A minibinder against the Akkermansia nucleoid-associated protein PYTT_1315

The surface that the binder covered on Akkermansia PYTT_1315 ran along an N-terminal helix, across a short loop and onto a C-terminal helix. It was rich in methionine, leucine and alanine, with glutamines and a few charged side chains among them.

Target sequence: MNLQKLMKQAQQMQAGLAAAQNKLAEQTLTINAAGGKIKVTATGAGLITDLQIDPSILDPDDAEFVQTLIFKAIQDAIEQAKAMAESEMKKLTGGMGLPTGLGL

The starting design, a helical minibinder of 75 residues: NRAIERRRAEQLEEIDSFFARNLREMTPAQFQKLFPGFSPADVERYRQEFIGLMLKVYPLARAEVDRMAAEARAQ

All structures and binding outcomes here were computed, and none was measured. Each mutant was made from and compared with the incumbent, the best design up to that point, and every swap was in the binder.

1. Phe38 to Ile was paired with Phe50 to Val. Phe38 reached from a loop to target Ala45, Gly46, Ala81, Lys82 and Ala85, while Phe50, on helix 3, met target Met13, Leu17, Met89 and Leu92. The pair was predicted to weaken binding greatly, and no reliable bound arrangement emerged. The smaller side chains probably left hydrophobic space unfilled, though their effects could not be separated.

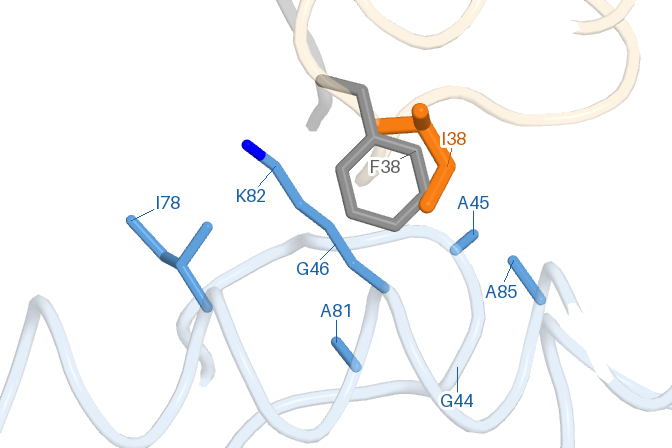
Phe38 to Ile laid onto the earlier pose, with the old side chain gray, the new one orange and target residues, including Ala45, Lys82 and Ala85, blue. Dashes in these pictures mark polar contacts in a single prediction; the text goes by what most predictions agree on, which may be fewer bonds.

2. Phe18 to Asp replaced a helix 1 ring that lay against target Met7, Ala10 and Gln11. With this swap, much looser binding was expected. The binder could not be placed with confidence, plausibly because burying a charge against methionine and alanine is costly.

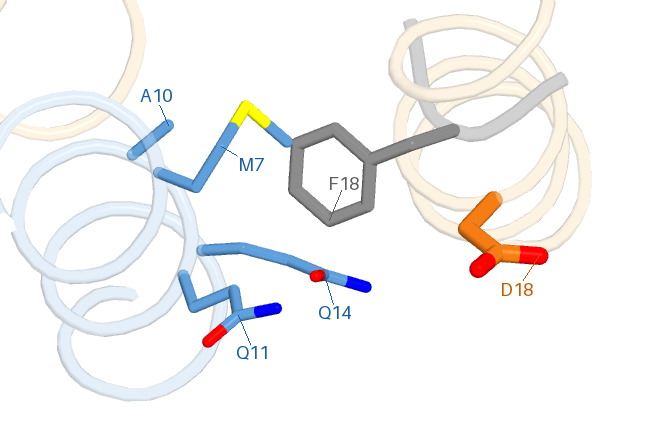
Phe18 to Asp laid onto the earlier pose, beside target Met7, Ala10, Gln11 and Gln14.

3. Phe18 to Asn removed the same ring, and Asn22 to Ser shortened a neighbor that touched target Gln14. The computed call was binding far weaker than the incumbent's. The bound position was again uncertain. Since neither swap added charge, lost packing seemed a likely cause.

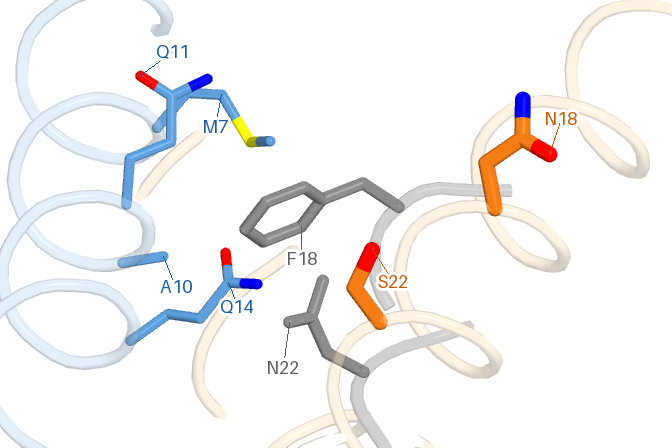
Phe18 to Asn and Asn22 to Ser laid onto the earlier pose, near target Met7, Ala10 and Gln14.

4. Phe38 to Trp enlarged the ring between the target's loop and C-terminal helix, while Glu49 to Ala changed a helix 3 residue with no consistent target contact. Predicted binding was reduced. No trustworthy pose resulted, so crowding by tryptophan remained only a possibility.

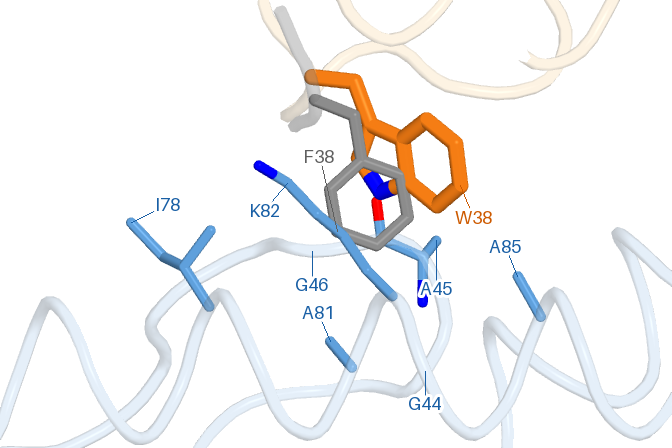
Phe38 to Trp among target Ala45, Gly46, Ala81, Lys82 and Ala85.

5. Leu60 to Tyr altered a helix 3 contact with target Leu6. The swap was predicted to leave binding about the same, and it was not kept. Tyrosine still met Leu6 and also reached target Pro99 and Leu102, in a tail perhaps too mobile to reward extra contact.

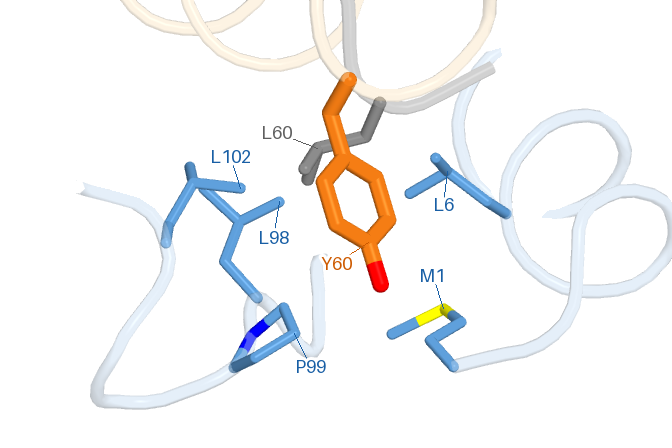
Leu60 to Tyr near target Leu6, Pro99 and Leu102.

6. Leu34 to Ile accompanied Tyr46 to Gln. Leu34, on helix 2, touched target Leu17 and Gln21, and Tyr46, on helix 3, touched target Ala85 and Glu86. With both swaps, much tighter binding was expected, and this mutant became the incumbent. Ile34 kept leucine's partners and added target Ala20, while Gln46 rested on target Met89. Isoleucine may have fitted the target helix more closely, but neither swap could be credited alone.

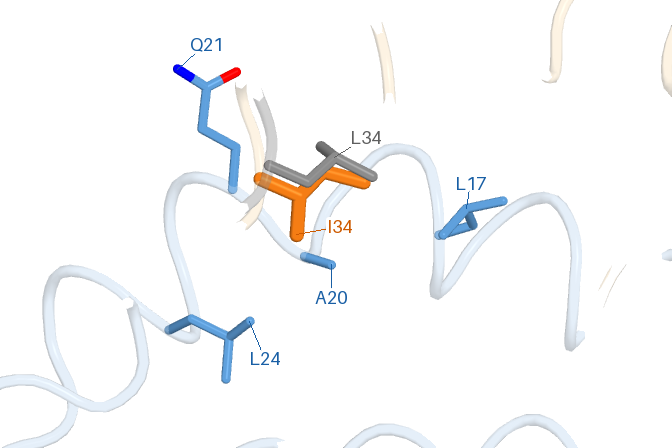
Leu34 to Ile beside target Leu17, Ala20, Gln21 and Leu24.

7. Pro36 to Phe came with Phe50 to Ala. The loop proline touched target Ala45 and Leu47, and Phe50 spanned target Met13, Leu17, Met89, Leu92 and Thr93. The modelled verdict was binding far below the incumbent's. Phe36 retained only Ala45, Ala50 merely grazed Met13, and binder Phe38 lost target Ala45, Gly46 and Ala81. Removing the bridging ring, reshaping the loop, or both probably unsettled the fit.

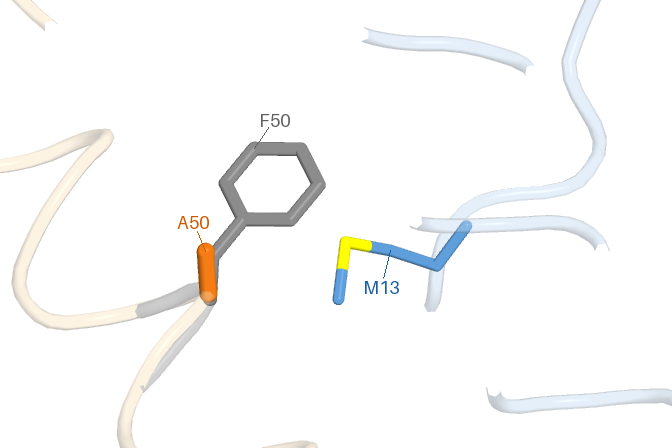
Phe50 to Ala near target Met13, with the old binder laid onto the new pose.

8. Phe31 to Ile was combined with Phe35 to Met. Phe31, on helix 2, met target Leu17, and Phe35, in the following loop, met target Leu24, Ala85 and Met89. Computed binding fell sharply. Ile31 had no stable target partner and Met35 only brushed target Ala45, suggesting that one or both rings supplied necessary breadth.

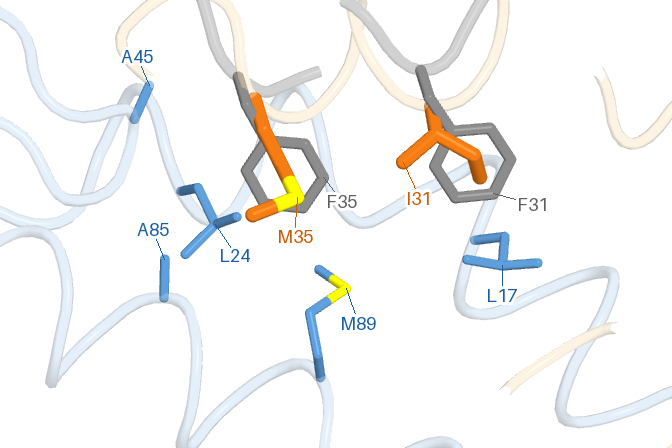
Phe31 to Ile and Phe35 to Met with target Leu17, Leu24, Ala45, Ala85 and Met89.

9. Asn22 to Leu changed the helix 1 residue facing target Gln14. It was predicted to weaken binding greatly. Leucine still touched Gln14, while target Ala10 lost binder Phe19 and gained binder Met54. A polar partner may have suited the glutamine better, but the contacts did not explain so large an effect.

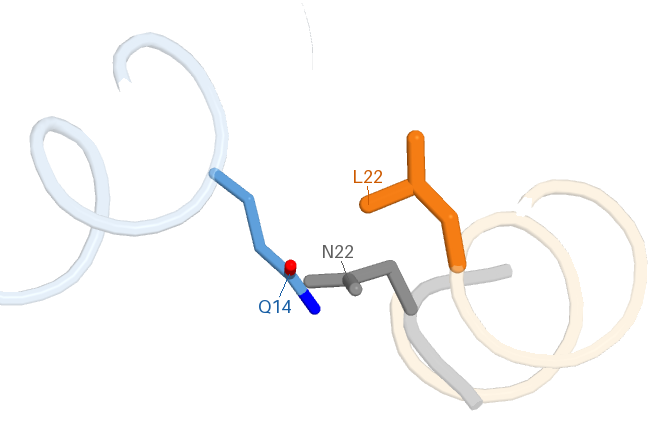
Asn22 to Leu beside target Gln14.

10. Ile34 to Val shortened the side chain lying on target Leu17, Ala20 and Gln21. With valine in place, looser binding was expected. It kept Ala20 and Gln21 but lost Leu17, apparently for want of one carbon's reach.

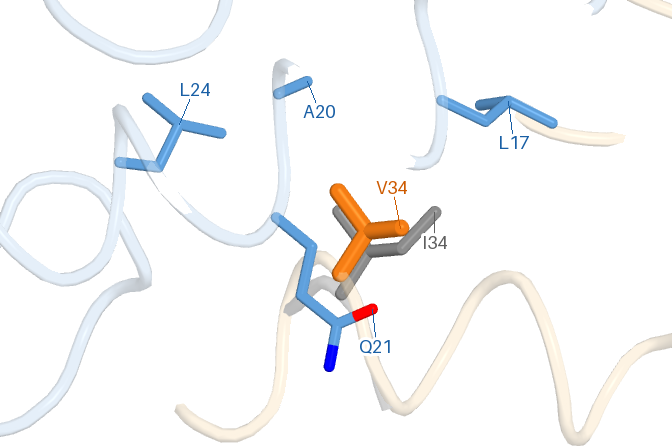
Ile34 to Val beside target Leu17, Ala20 and Gln21.

11. Leu53 to Ala shortened a helix 3 side chain that touched target Thr93. The computed call was improved binding, and this mutant became the incumbent. Ala53 contacted target Met13, Thr93 and Met96, and binder Lys56 gained a hydrogen bond to the backbone of Met96. The smaller residue probably let the target settle closer.

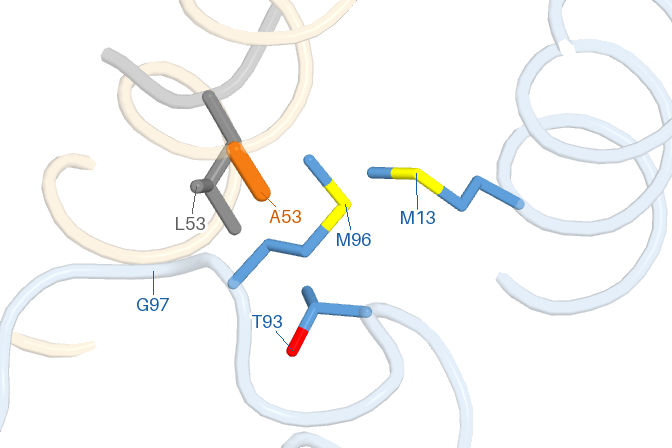
Leu53 to Ala among target Met13, Thr93, Met96 and Gly97.

12. Phe19 to Met was paired with Leu60 to Met. Phe19, on helix 1, lay against target Met7 and Ala10, and Leu60 against target Leu6. Predicted binding declined. Met60 kept Leu6 and binder Ile15 gained target Leu3, but Met19 made no lasting contact, so the missing ring was the likelier cause.

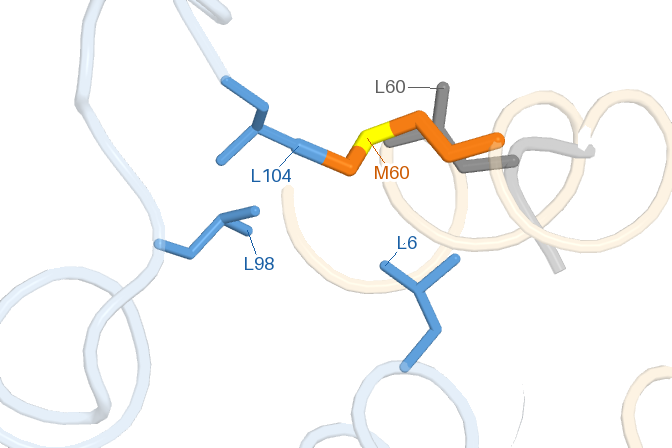
Leu60 to Met near target Leu6, Leu98 and Leu104.

13. Phe18 to Leu and Phe19 to Tyr changed both rings over target Met7 and Ala10. Together they were predicted to weaken binding greatly. Leu18 kept the old contacts, but Tyr19 lost Met7, binder Leu60 left target Leu6, and the Lys56 hydrogen bond disappeared. Binder Ile15 gained target Leu3 and Met7, and binder Glu25 hydrogen-bonded to target Gln14, suggesting a shift into a less favorable position.

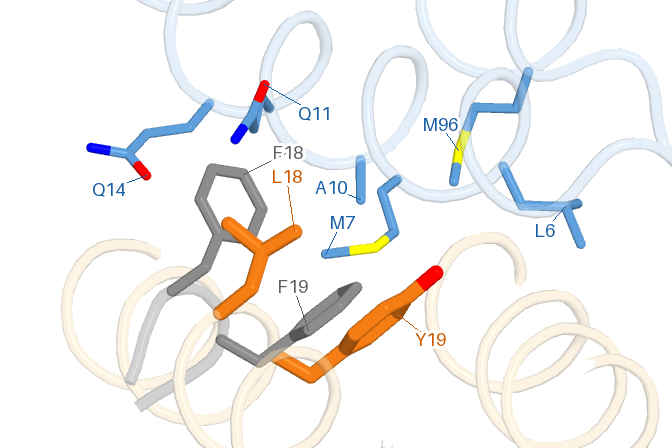
Phe18 to Leu and Phe19 to Tyr with target Leu6, Met7, Ala10, Gln11 and Gln14.

14. Gln46 to Leu accompanied Met54 to Phe, both on helix 3. In the incumbent, Gln46 skimmed target Glu86 and Met89, and Met54 touched target Met13. Roughly steady binding was expected, and the incumbent stayed. Leu46 lay more fully on Glu86 and Met89, and Phe54 added target Ala10, but loss of the binder's Lys56 hydrogen bond may have offset these gains.

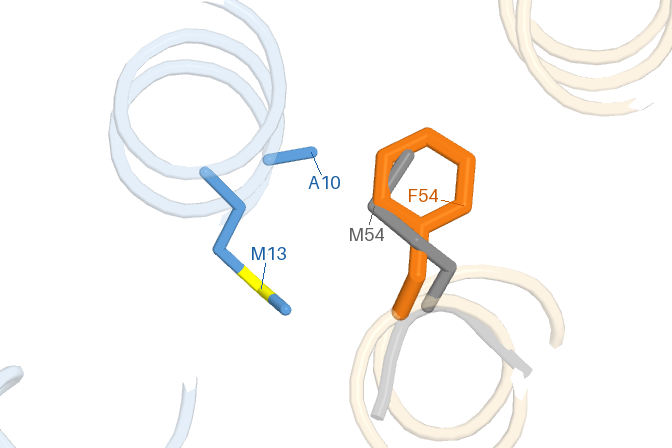
Met54 to Phe beside target Ala10 and Met13.

15. Ile34 to Gln introduced an amide where isoleucine met target Leu17, Ala20 and Gln21. The modelled verdict was weaker binding than the incumbent's. Gln34 kept only Gln21, which binder Phe35 now also touched. The binder lost its Lys56 hydrogen bond, its Met26 contact with target Leu17 and its Pro36 contact with target Ala45. A polar group probably suited this largely nonpolar patch poorly.

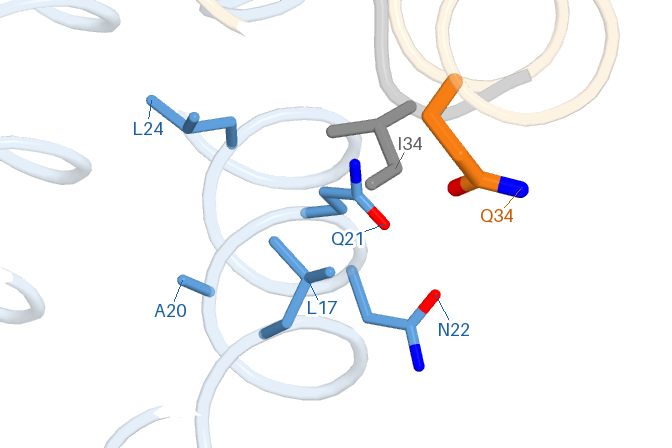
Ile34 to Gln beside target Leu17, Ala20 and Gln21.

16. Tyr58 to Lys changed a helix 3 residue with no regular target contact. Computed binding dropped steeply, and no dependable complex was found. Interface contacts did not explain this, although tyrosine may have supported the binder's own fold.

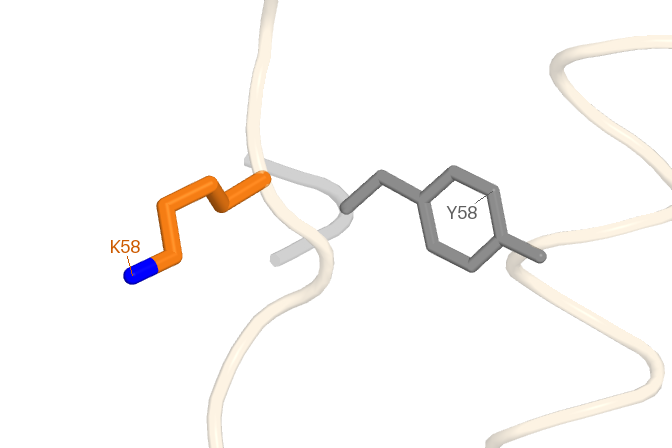
Tyr58 to Lys laid onto the earlier pose, with no target residue close enough to draw.

17. Ile34 to His put a polar ring at the position facing target Leu17, Ala20 and Gln21. It was predicted to weaken binding. Histidine retained only Gln21, binder Met26 left target Leu17, and the binder's Lys56 hydrogen bond vanished. As with valine and glutamine, poorer coverage of Leu17 was a likely reason.

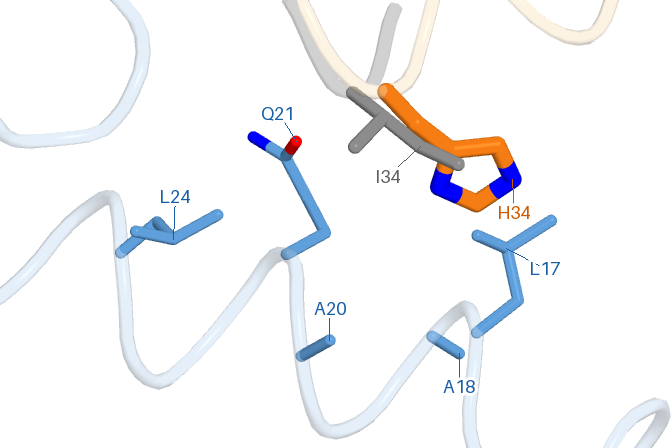
Ile34 to His beside target Leu17, Ala20, Gln21 and Leu24.

18. Phe50 to Met came with Val57 to Asn. Phe50 bridged the two target helices, and Val57, further along helix 3, touched target Leu6 and Met96. With these swaps, much looser binding was expected. The binder's placement was unresolved. Methionine may have been too narrow or asparagine too polar for these hydrophobic sites.

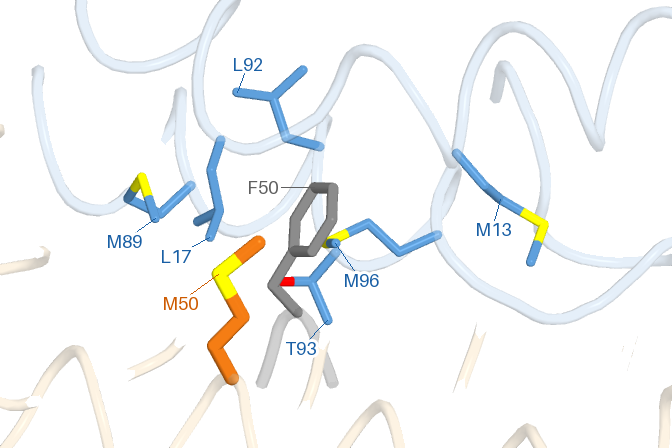
Phe50 to Met among target Met13, Leu17, Met89, Leu92 and Thr93.

The best design was mutant 11, which carried Leu34 to Ile, Tyr46 to Gln and Leu53 to Ala. It had a confidently modelled interface and was predicted to bind far better than the start.

Final sequence: NRAIERRRAEQLEEIDSFFARNLREMTPAQFQKIFPGFSPADVERQRQEFIGAMLKVYPLARAEVDRMAAEARAQ

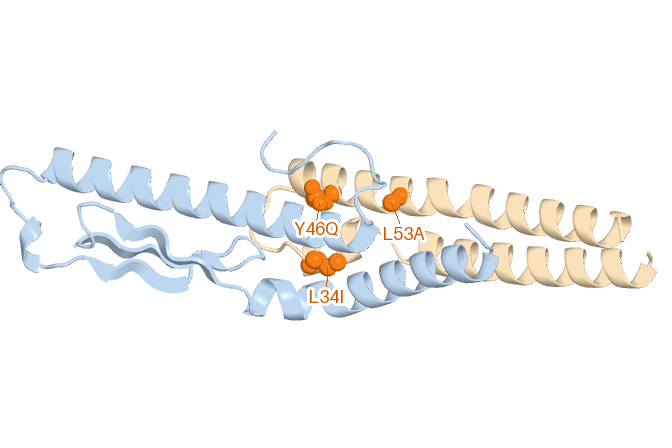
The final complex, with the target pale blue, the binder pale orange and side chains that differ from the start as orange spheres.

Against this target, the predictions favored a binder with a broad aromatic face: Phe18 and Phe19 over target Met7 and Ala10, Phe31 and Phe35 by target Leu17 and Leu24, Phe38 against the short loop, and Phe50 between the helices. Every mutant that replaced one of these rings fared worse, although only Phe18 was changed alone. In the best model, a backbone hydrogen bond from binder Gly37 to target Ala45 and a salt bridge from binder Asp42 to target Lys82 accompanied this packing.

Around the rings, the predictions favored isoleucine at binder position 34 to cover target Leu17 and Ala20, a small residue at 53, and asparagine over leucine at 22. Positions 46, 54 and 60 appeared more tolerant, though extra contacts there brought no net predicted gain. The predictions argued against polar residues at 18 and 34, a shorter side chain at 34, and lysine in place of Tyr58, even though that residue lay away from the target.